# Fitting a nanobody to a DUF433 domain

The surface this nanobody covers combines helical segments with neighbouring loops, and mixes acidic, basic and hydrophobic side chains. It belongs to a DUF433 domain-containing protein from the Bacteroidota/Chlorobiota group.

Target sequence: MLTLSVVTPEKKKQIGLTDMNEWQKRITINPDQCGGRPCIRGLRIRVIDILDLLAAGLNQDEILDELPDLEKEDILAALKYASKKLDHPVIAA

Starting nanobody: QVQLQESGGGLVQAGGSLRLSCAASGSSRRFYSEGWYRQAPGKQREFVAISGVLSGDYAGSVKGRFTISRDNAKNTVYLQMNSLEPEDTAVYYCNVQRRREDYWGQGTQVTVSA

In silico complex, binder last:
Amino acid sequence: MLTLSVVTPEKKKQIGLTDMNEWQKRITINPDQCGGRPCIRGLRIRVIDILDLLAAGLNQDEILDELPDLEKEDILAALKYASKKLDHPVIAA
Amino acid sequence: QVQLQESGGGLVQAGGSLRLSCAASGSSRRFYSEGWYRQAPGKQREFVAISGVLSGDYAGSVKGRFTISRDNAKNTVYLQMNSLEPEDTAVYYCNVQRRREDYWGQGTQVTVSA
């Protein structure tokens, strides 16, 4: 696992840390798709579907085998989207 | 090539239950997303339930009353609808997606009378 403190500029680009707009273009939100939940490029694959597969222990290649319409960059986009959404104060309702 | 056949709709009184079925044929591959949507007269189609890859979700208005499930042997997705209300009246459509293809059933009418 790489940390940002040891990652070269070339490696940052390889792991998708170069442009915020690249991952945003892969996330679609449409009320007619998946109940308006964040999905991948209109494919009706939710961001959380990808996160659930990762949490179940599948690596990136295994996820792409299970969901062959995905691209490697889609998995990274799902992680980035989730990371951005979690970076806020949590206050119990 | 993929064909979806919905069934199980009908007229039911408020508080009643129905189970919708959506049988898929013409495909040997797993769908990425299977779900149910509904459209009431004069309204846009709205999301009801989704059975994702590992976990599903529901529209807030049906959560706790509706349950999506799947019978893999029959290649069939179900929507169990309990505690039905007149506001649930709509044409219900099943939807599945494989690759970039988006398949919709013809719809089944559910009418809930007071």

Nothing here was tested in an assay: all structures and effects on binding are model predictions.

Numbering runs sequentially along each chain rather than following an antibody scheme. Target residues are always labelled as such; the others belong to the nanobody, whose binding loops are CDR1, CDR2 and CDR3. Each mutant is made from the working design, the best so far, and compared with it. The first working design is the starting nanobody, which has no reliably modelled binding position.

## CDR2 and the base of CDR1

Problem: What do I50→V and S55→D do in CDR2?

Solution: The mutant is expected to be a weaker binder and is set aside. It shortens a hydrophobic side chain and adds a negative charge, but neither design docks convincingly, so contacts offer no explanation.

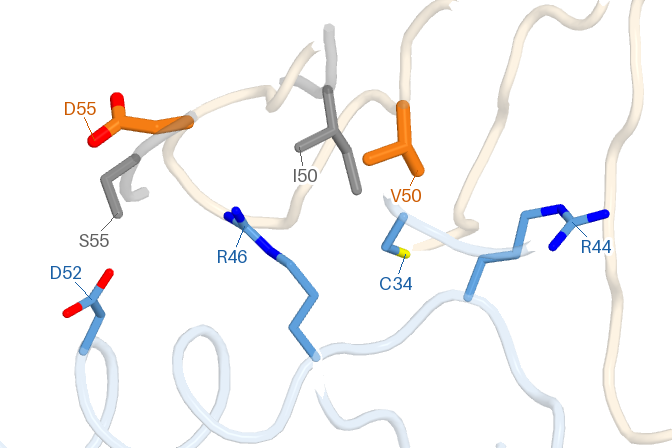
I50→V and S55→D near target C34, R44, R46 and D52, with old side chains gray, new ones orange and target residues blue. Each close-up shows one of several predicted models, with close polar atoms joined by dashes; the discussion ignores those that don't recur across predictions.

Problem: How does E34→M in CDR1 fare?

Solution: It is expected to give a much stronger binder and becomes the working design. The nanobody now settles against the target, although M34 makes no lasting contact with it. Trading a charge for a hydrophobic side chain may help indirectly, perhaps by supporting the loop.

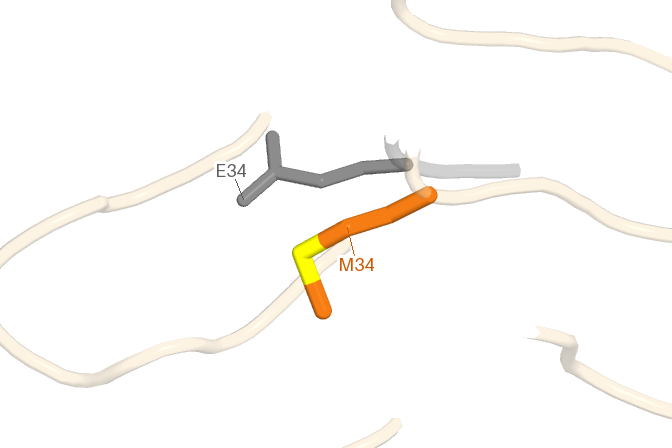
E34→M, with no target residue close enough to draw.

## CDR1 and its surroundings

Problem: What follows from Y32→R in CDR1 with R99→S in CDR3?

Solution: A much weaker binder is expected, and neither replacement is kept. Y32 rests against target I45, L67, P68 and D69 and hydrogen-bonds to both the backbone and side chain of the last, while R99 has no persistent contact. The mutant finds no reliable position.

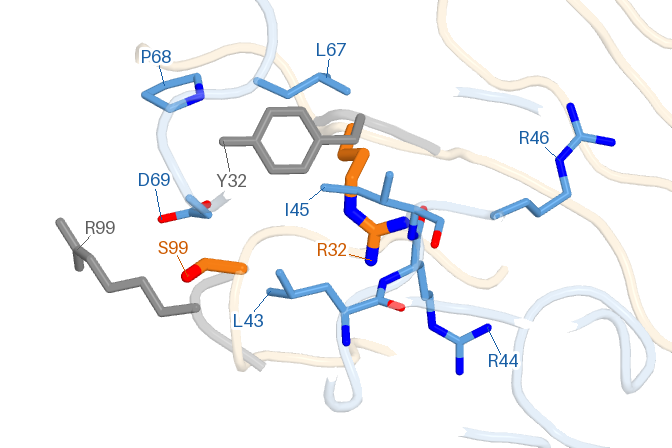
Y32→R and R99→S, overlaid on the earlier pose, near target L43–R46 and L67–D69.

Problem: And Y32→R alone?

Solution: This mutant too is expected to be a much weaker binder and is dropped. The one replacement suffices to unsettle the docking, suggesting that this version of CDR1 relies on the tyrosine's ring and hydrogen bonds.

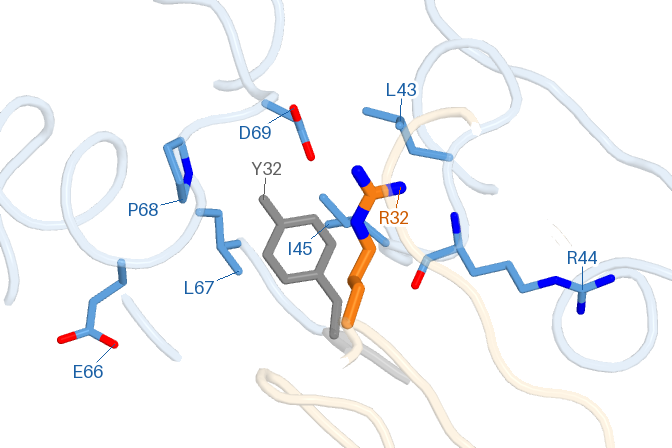
Y32→R, overlaid on the earlier pose, near target L43–I45 and E66–D69.

Problem: What happens with R29→S and S33→P in CDR1?

Solution: The pair is expected to make a stronger binder and is carried forward. R29 only grazes target P68, whereas S29 hydrogen-bonds to the backbone and side chain of target E66. S33 lies against target R44; P33 instead meets target I45 and D49. F31 also gains packing on target L53 and E66, though Y32 and framework Y37 each lose a hydrogen bond. The loop appears to reseat, and neither replacement can take sole credit.

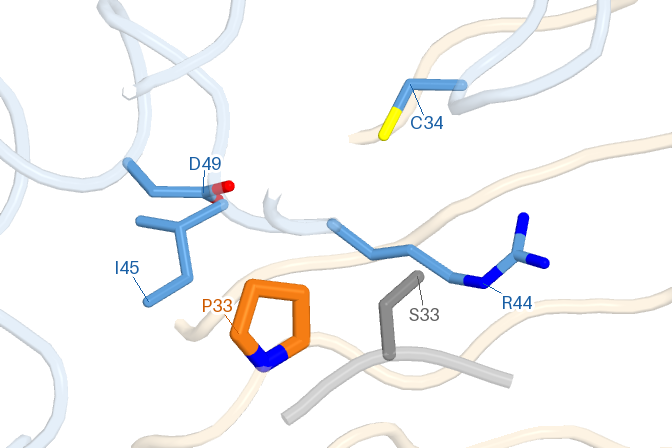
S33→P near target C34, R44, I45 and D49.

Problem: What does P33→N do?

Solution: It is expected to produce a much weaker binder, so proline stays. N33 exchanges target I45 and D49 for packing and a backbone hydrogen bond at target R44. Despite a new salt bridge from R30 to target E66, F31 loses its packing on target L53 and E66. Proline's rigid ring probably holds the loop so that its neighbours fit.

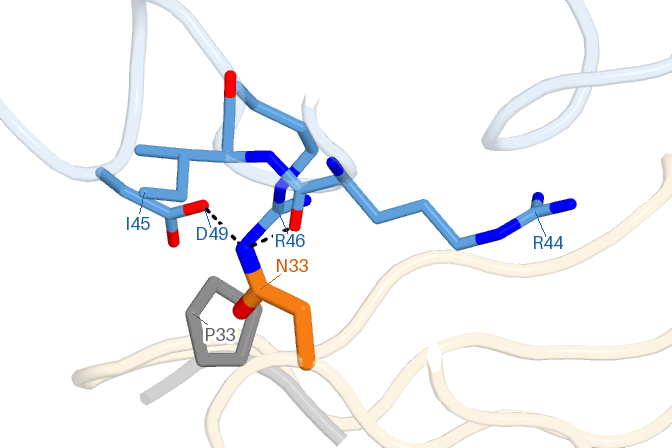
P33→N near target R44, I45, R46 and D49.

Problem: How do S28→I and Y32→R in CDR1 combine with V53→F in CDR2?

Solution: The triple mutant is expected to be a stronger binder and becomes the working design. The larger F53 keeps valine's contact with target L53 and extends to target A56. R32 gives up tyrosine's packing on target P68 and D69, but retains target L67 and forms a salt bridge with target D69. Position 28 makes no lasting contact either way.

Arginine at 32 may be tolerated now because the reseated loop has other supports, though the three contributions cannot be separated.

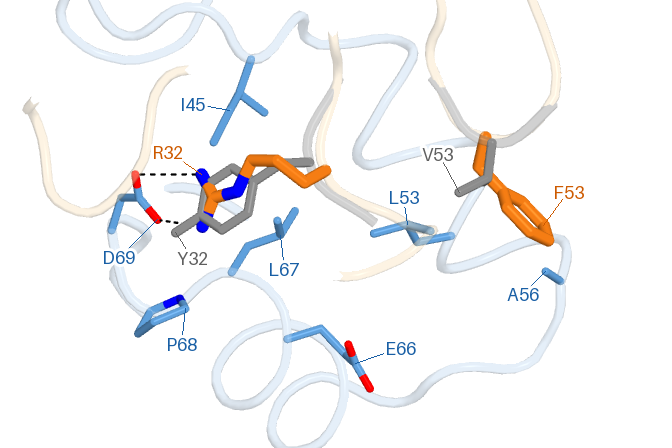
Y32→R and V53→F near target I45, L53, A56 and E66–D69.

Problem: What is the effect of R32→N?

Solution: The mutant is expected to be a comparable binder, and R32 remains. Asparagine still touches target L67 but loses the salt bridge, while N95 and R98 gain hydrogen bonds to target R44 and E66, respectively. The bridge seems dispensable, or these gains compensate.

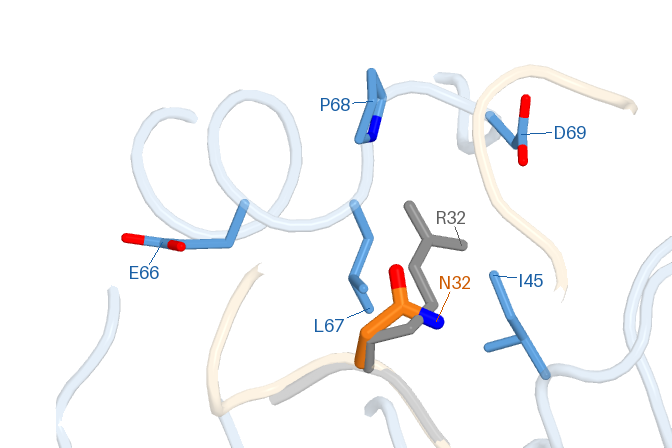
R32→N near target I45 and E66–D69.

Problem: How does S29→T compare?

Solution: An equally strong binder is expected, so serine stays. Both side chains offer a hydroxyl to target E66, and threonine's extra methyl apparently adds little.

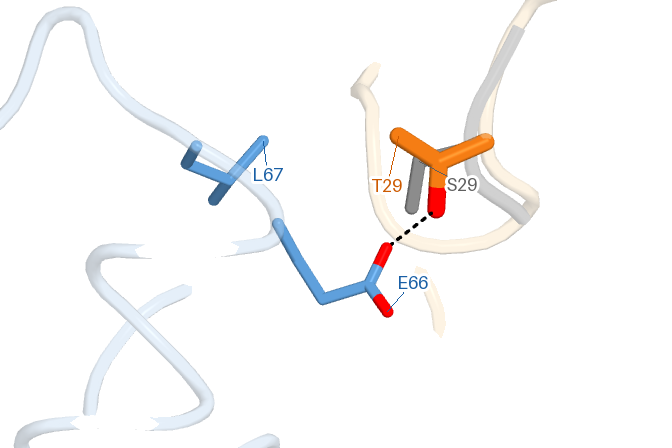
S29→T near target E66 and L67.

## CDR2 and neighbouring loops

Problem: What does D57→K do in CDR2?

Solution: The mutant is expected to be a weaker binder and is discarded. Lysine still lies against target R37, but the aspartate's salt bridge is gone. Placing a positive charge beside an arginine is the likely cost.

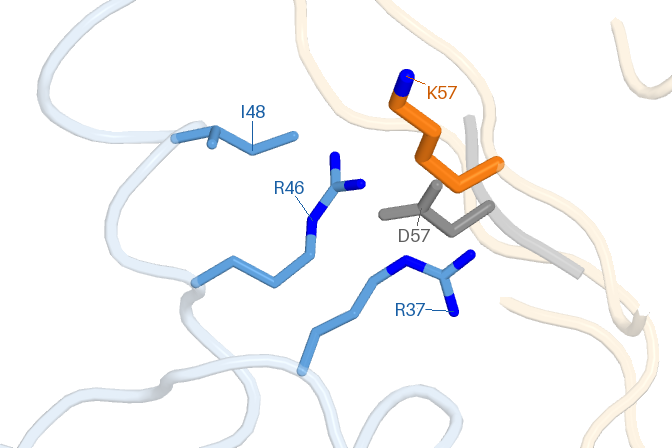
D57→K near target R37, R46 and I48.

Problem: What about L54→Y in CDR2?

Solution: It is expected to give a similar binder, and leucine is retained. Tyrosine keeps the packing on target D52 and reaches target A56, but S55 loses a hydrogen bond to target D52. The gain and loss may cancel.

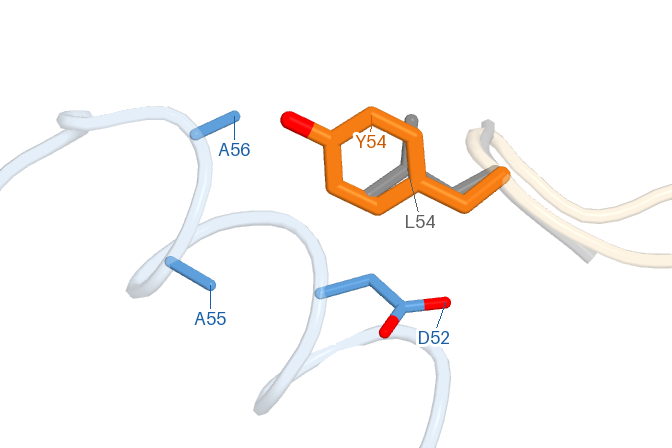
L54→Y near target D52, A55 and A56.

Problem: How do R32→H in CDR1 and G56→P in CDR2 fare together?

Solution: The pair is expected to yield a binder of about the same strength and is not adopted. H32 keeps target L67 without the salt bridge to target D69. Position 56 only brushes target R46 before and after, but S55 gains packing on target I48 and a backbone hydrogen bond to target D52. The replacements could both be neutral or could offset each other.

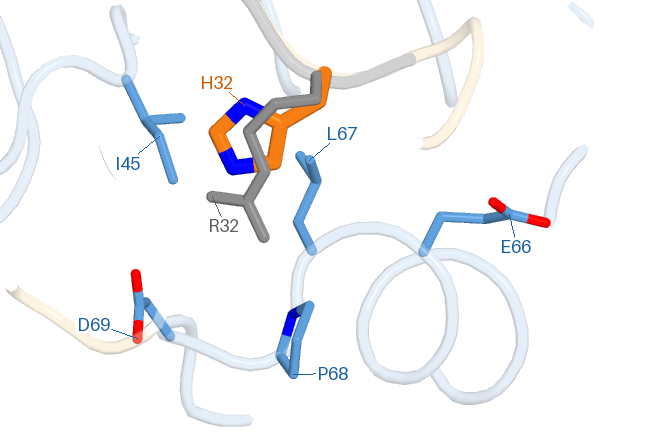
R32→H near target I45 and E66–D69.

Problem: What comes of Y58→F in CDR2 with N95→T in CDR3?

Solution: This mutant is expected to be neither a stronger nor a weaker binder, and the working design stands. F58 loses tyrosine's marginal contact with target R37. T95 packs against and hydrogen-bonds to target R44, which asparagine only skims. An added contact need not improve the prediction.

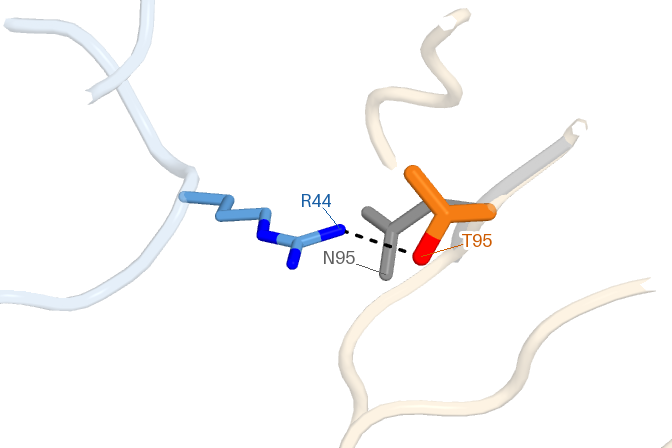
N95→T near target R44.

## The three loops across the site

Problem: What do F31→Q and R32→K do in CDR1?

Solution: A much weaker binder is expected, and both are rejected. F31 packs against target L53, L58 and E66; polar glutamine loses target L58. K32 merely grazes target L67 and D69, without a salt bridge. Since asparagine and histidine at 32 also forgo that bridge, the missing aromatic ring is the likelier cause, though it is not isolated.

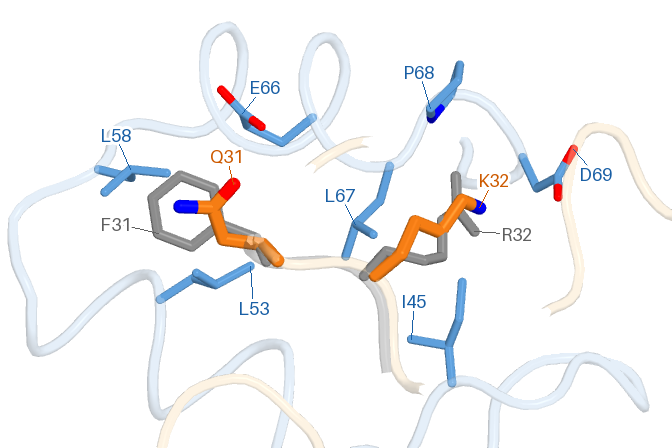
F31→Q and R32→K near target I45, L53, L58 and E66–D69.

Problem: How do S29→F and F31→R affect CDR1?

Solution: The result is expected to be a much weaker binder and is not kept. No dependable docking remains. Phenylalanine at 29 cannot supply serine's hydrogen bond to target E66, and arginine at 31 brings charge to a site lined with leucines. Either could be responsible.

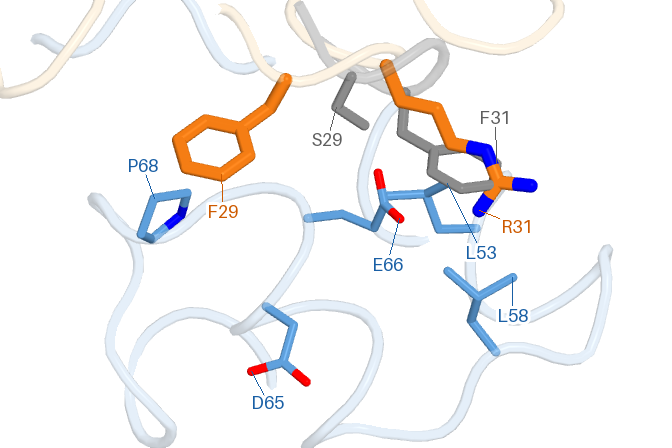
F31→R and S29→F near target L53, L58, D65, E66 and P68.

Problem: What does G56→P do alone?

Solution: It is expected to make a stronger binder and joins the working design. P56 loses glycine's faint contact with target R46, but S55 again gains packing on target I48 and a backbone hydrogen bond to target D52. D57 loses its packing on target R37 while keeping the salt bridge. Proline probably stiffens CDR2 in a useful shape, and R32→H may have masked that benefit earlier.

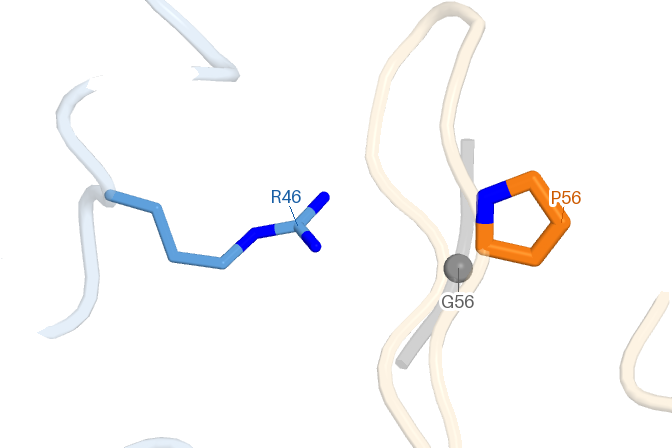
G56→P near target R46.

Problem: What follows from F31→P in CDR1 with R100→D in CDR3?

Solution: This pair is expected to give a much weaker binder and is dropped. D100 removes a positive charge near target R41 but keeps little of arginine's packing on target L43. P31 loses all of phenylalanine's contacts, and S29, R32 and P33 lose their holds on target E66, L67 and I45, respectively. Disruption of CDR1 plausibly outweighs any charge relief, though neither replacement is tested alone.

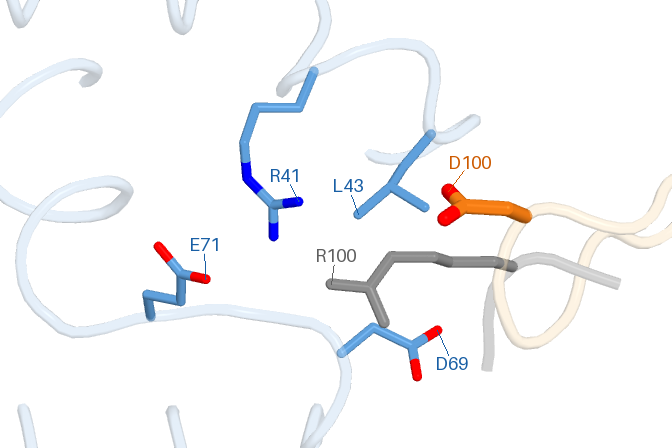
R100→D near target R41, L43, D69 and E71.

Problem: How does S29→T in CDR1 fare with L54→R in CDR2?

Solution: A binder of similar strength is expected, so neither is taken up. T29 preserves the hydrogen bond to target E66. R54 packs on target D52 as leucine does, forming no salt bridge despite the opposite charges.

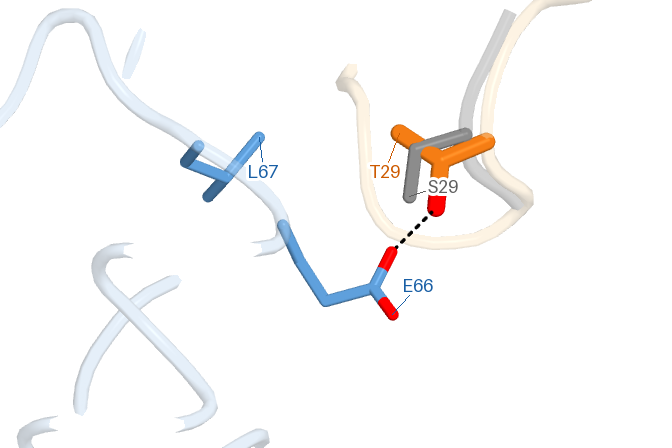
S29→T near target E66 and L67.

Problem: What happens with I28→S in CDR1 and F53→V in CDR2?

Solution: The double reversion is expected to be a weaker binder, so I28 and F53 remain. Valine keeps target L53 but no longer reaches target A56, although L54 gains a backbone hydrogen bond to target D52. With position 28 still making no lasting contact, the smaller side chain at 53 is the more plausible cause, but an indirect role for I28 remains possible.

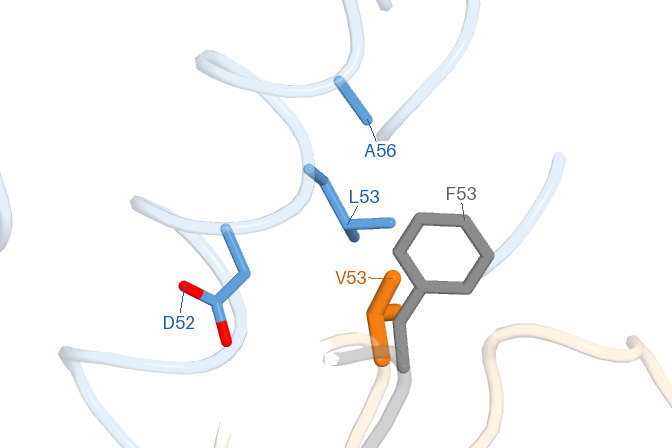
F53→V near target D52, L53 and A56.

## The whole interface

The best design carries S28→I, R29→S, Y32→R, S33→P, E34→M, V53→F and G56→P. It has a confidently modelled interface and is expected to be a much stronger binder than the starting nanobody.

Final nanobody: QVQLQESGGGLVQAGGSLRLSCAASGSISRFRPMGWYRQAPGKQREFVAISGFLSPDYAGSVKGRFTISRDNAKNTVYLQMNSLEPEDTAVYYCNVQRRREDYWGQGTQVTVSA

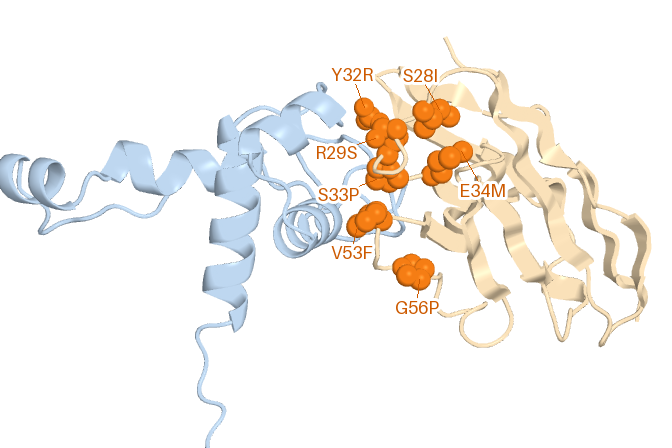
The whole final complex, with the target pale blue, the binder pale orange and side chains that differ from the start as orange spheres.

The predictions favor aromatic side chains on the target's hydrophobic patch: F31 against target L53 and L58, and F53 against target L53 and A56. They also favor a small hydroxyl at 29 for target E66 and an acid at 57 for target R37. Prolines at 33 and 56 and methionine at 34 appear to help by shaping the loops. Framework and CDR3 residues complete the modelled interface, with Y37 and F47 at target C34, and Q97, D102 and W104 around target R44, though none of these is varied.

Position 54 accepts leucine, tyrosine or arginine, and 32 becomes tolerant only once its surroundings have changed. The predictions argue against removing Y32 from the original loop, putting asparagine at 33, or placing a positive charge at 57. Above all, they favor keeping F31: every mutant lacking it, each with a second replacement, is expected to be a much weaker binder.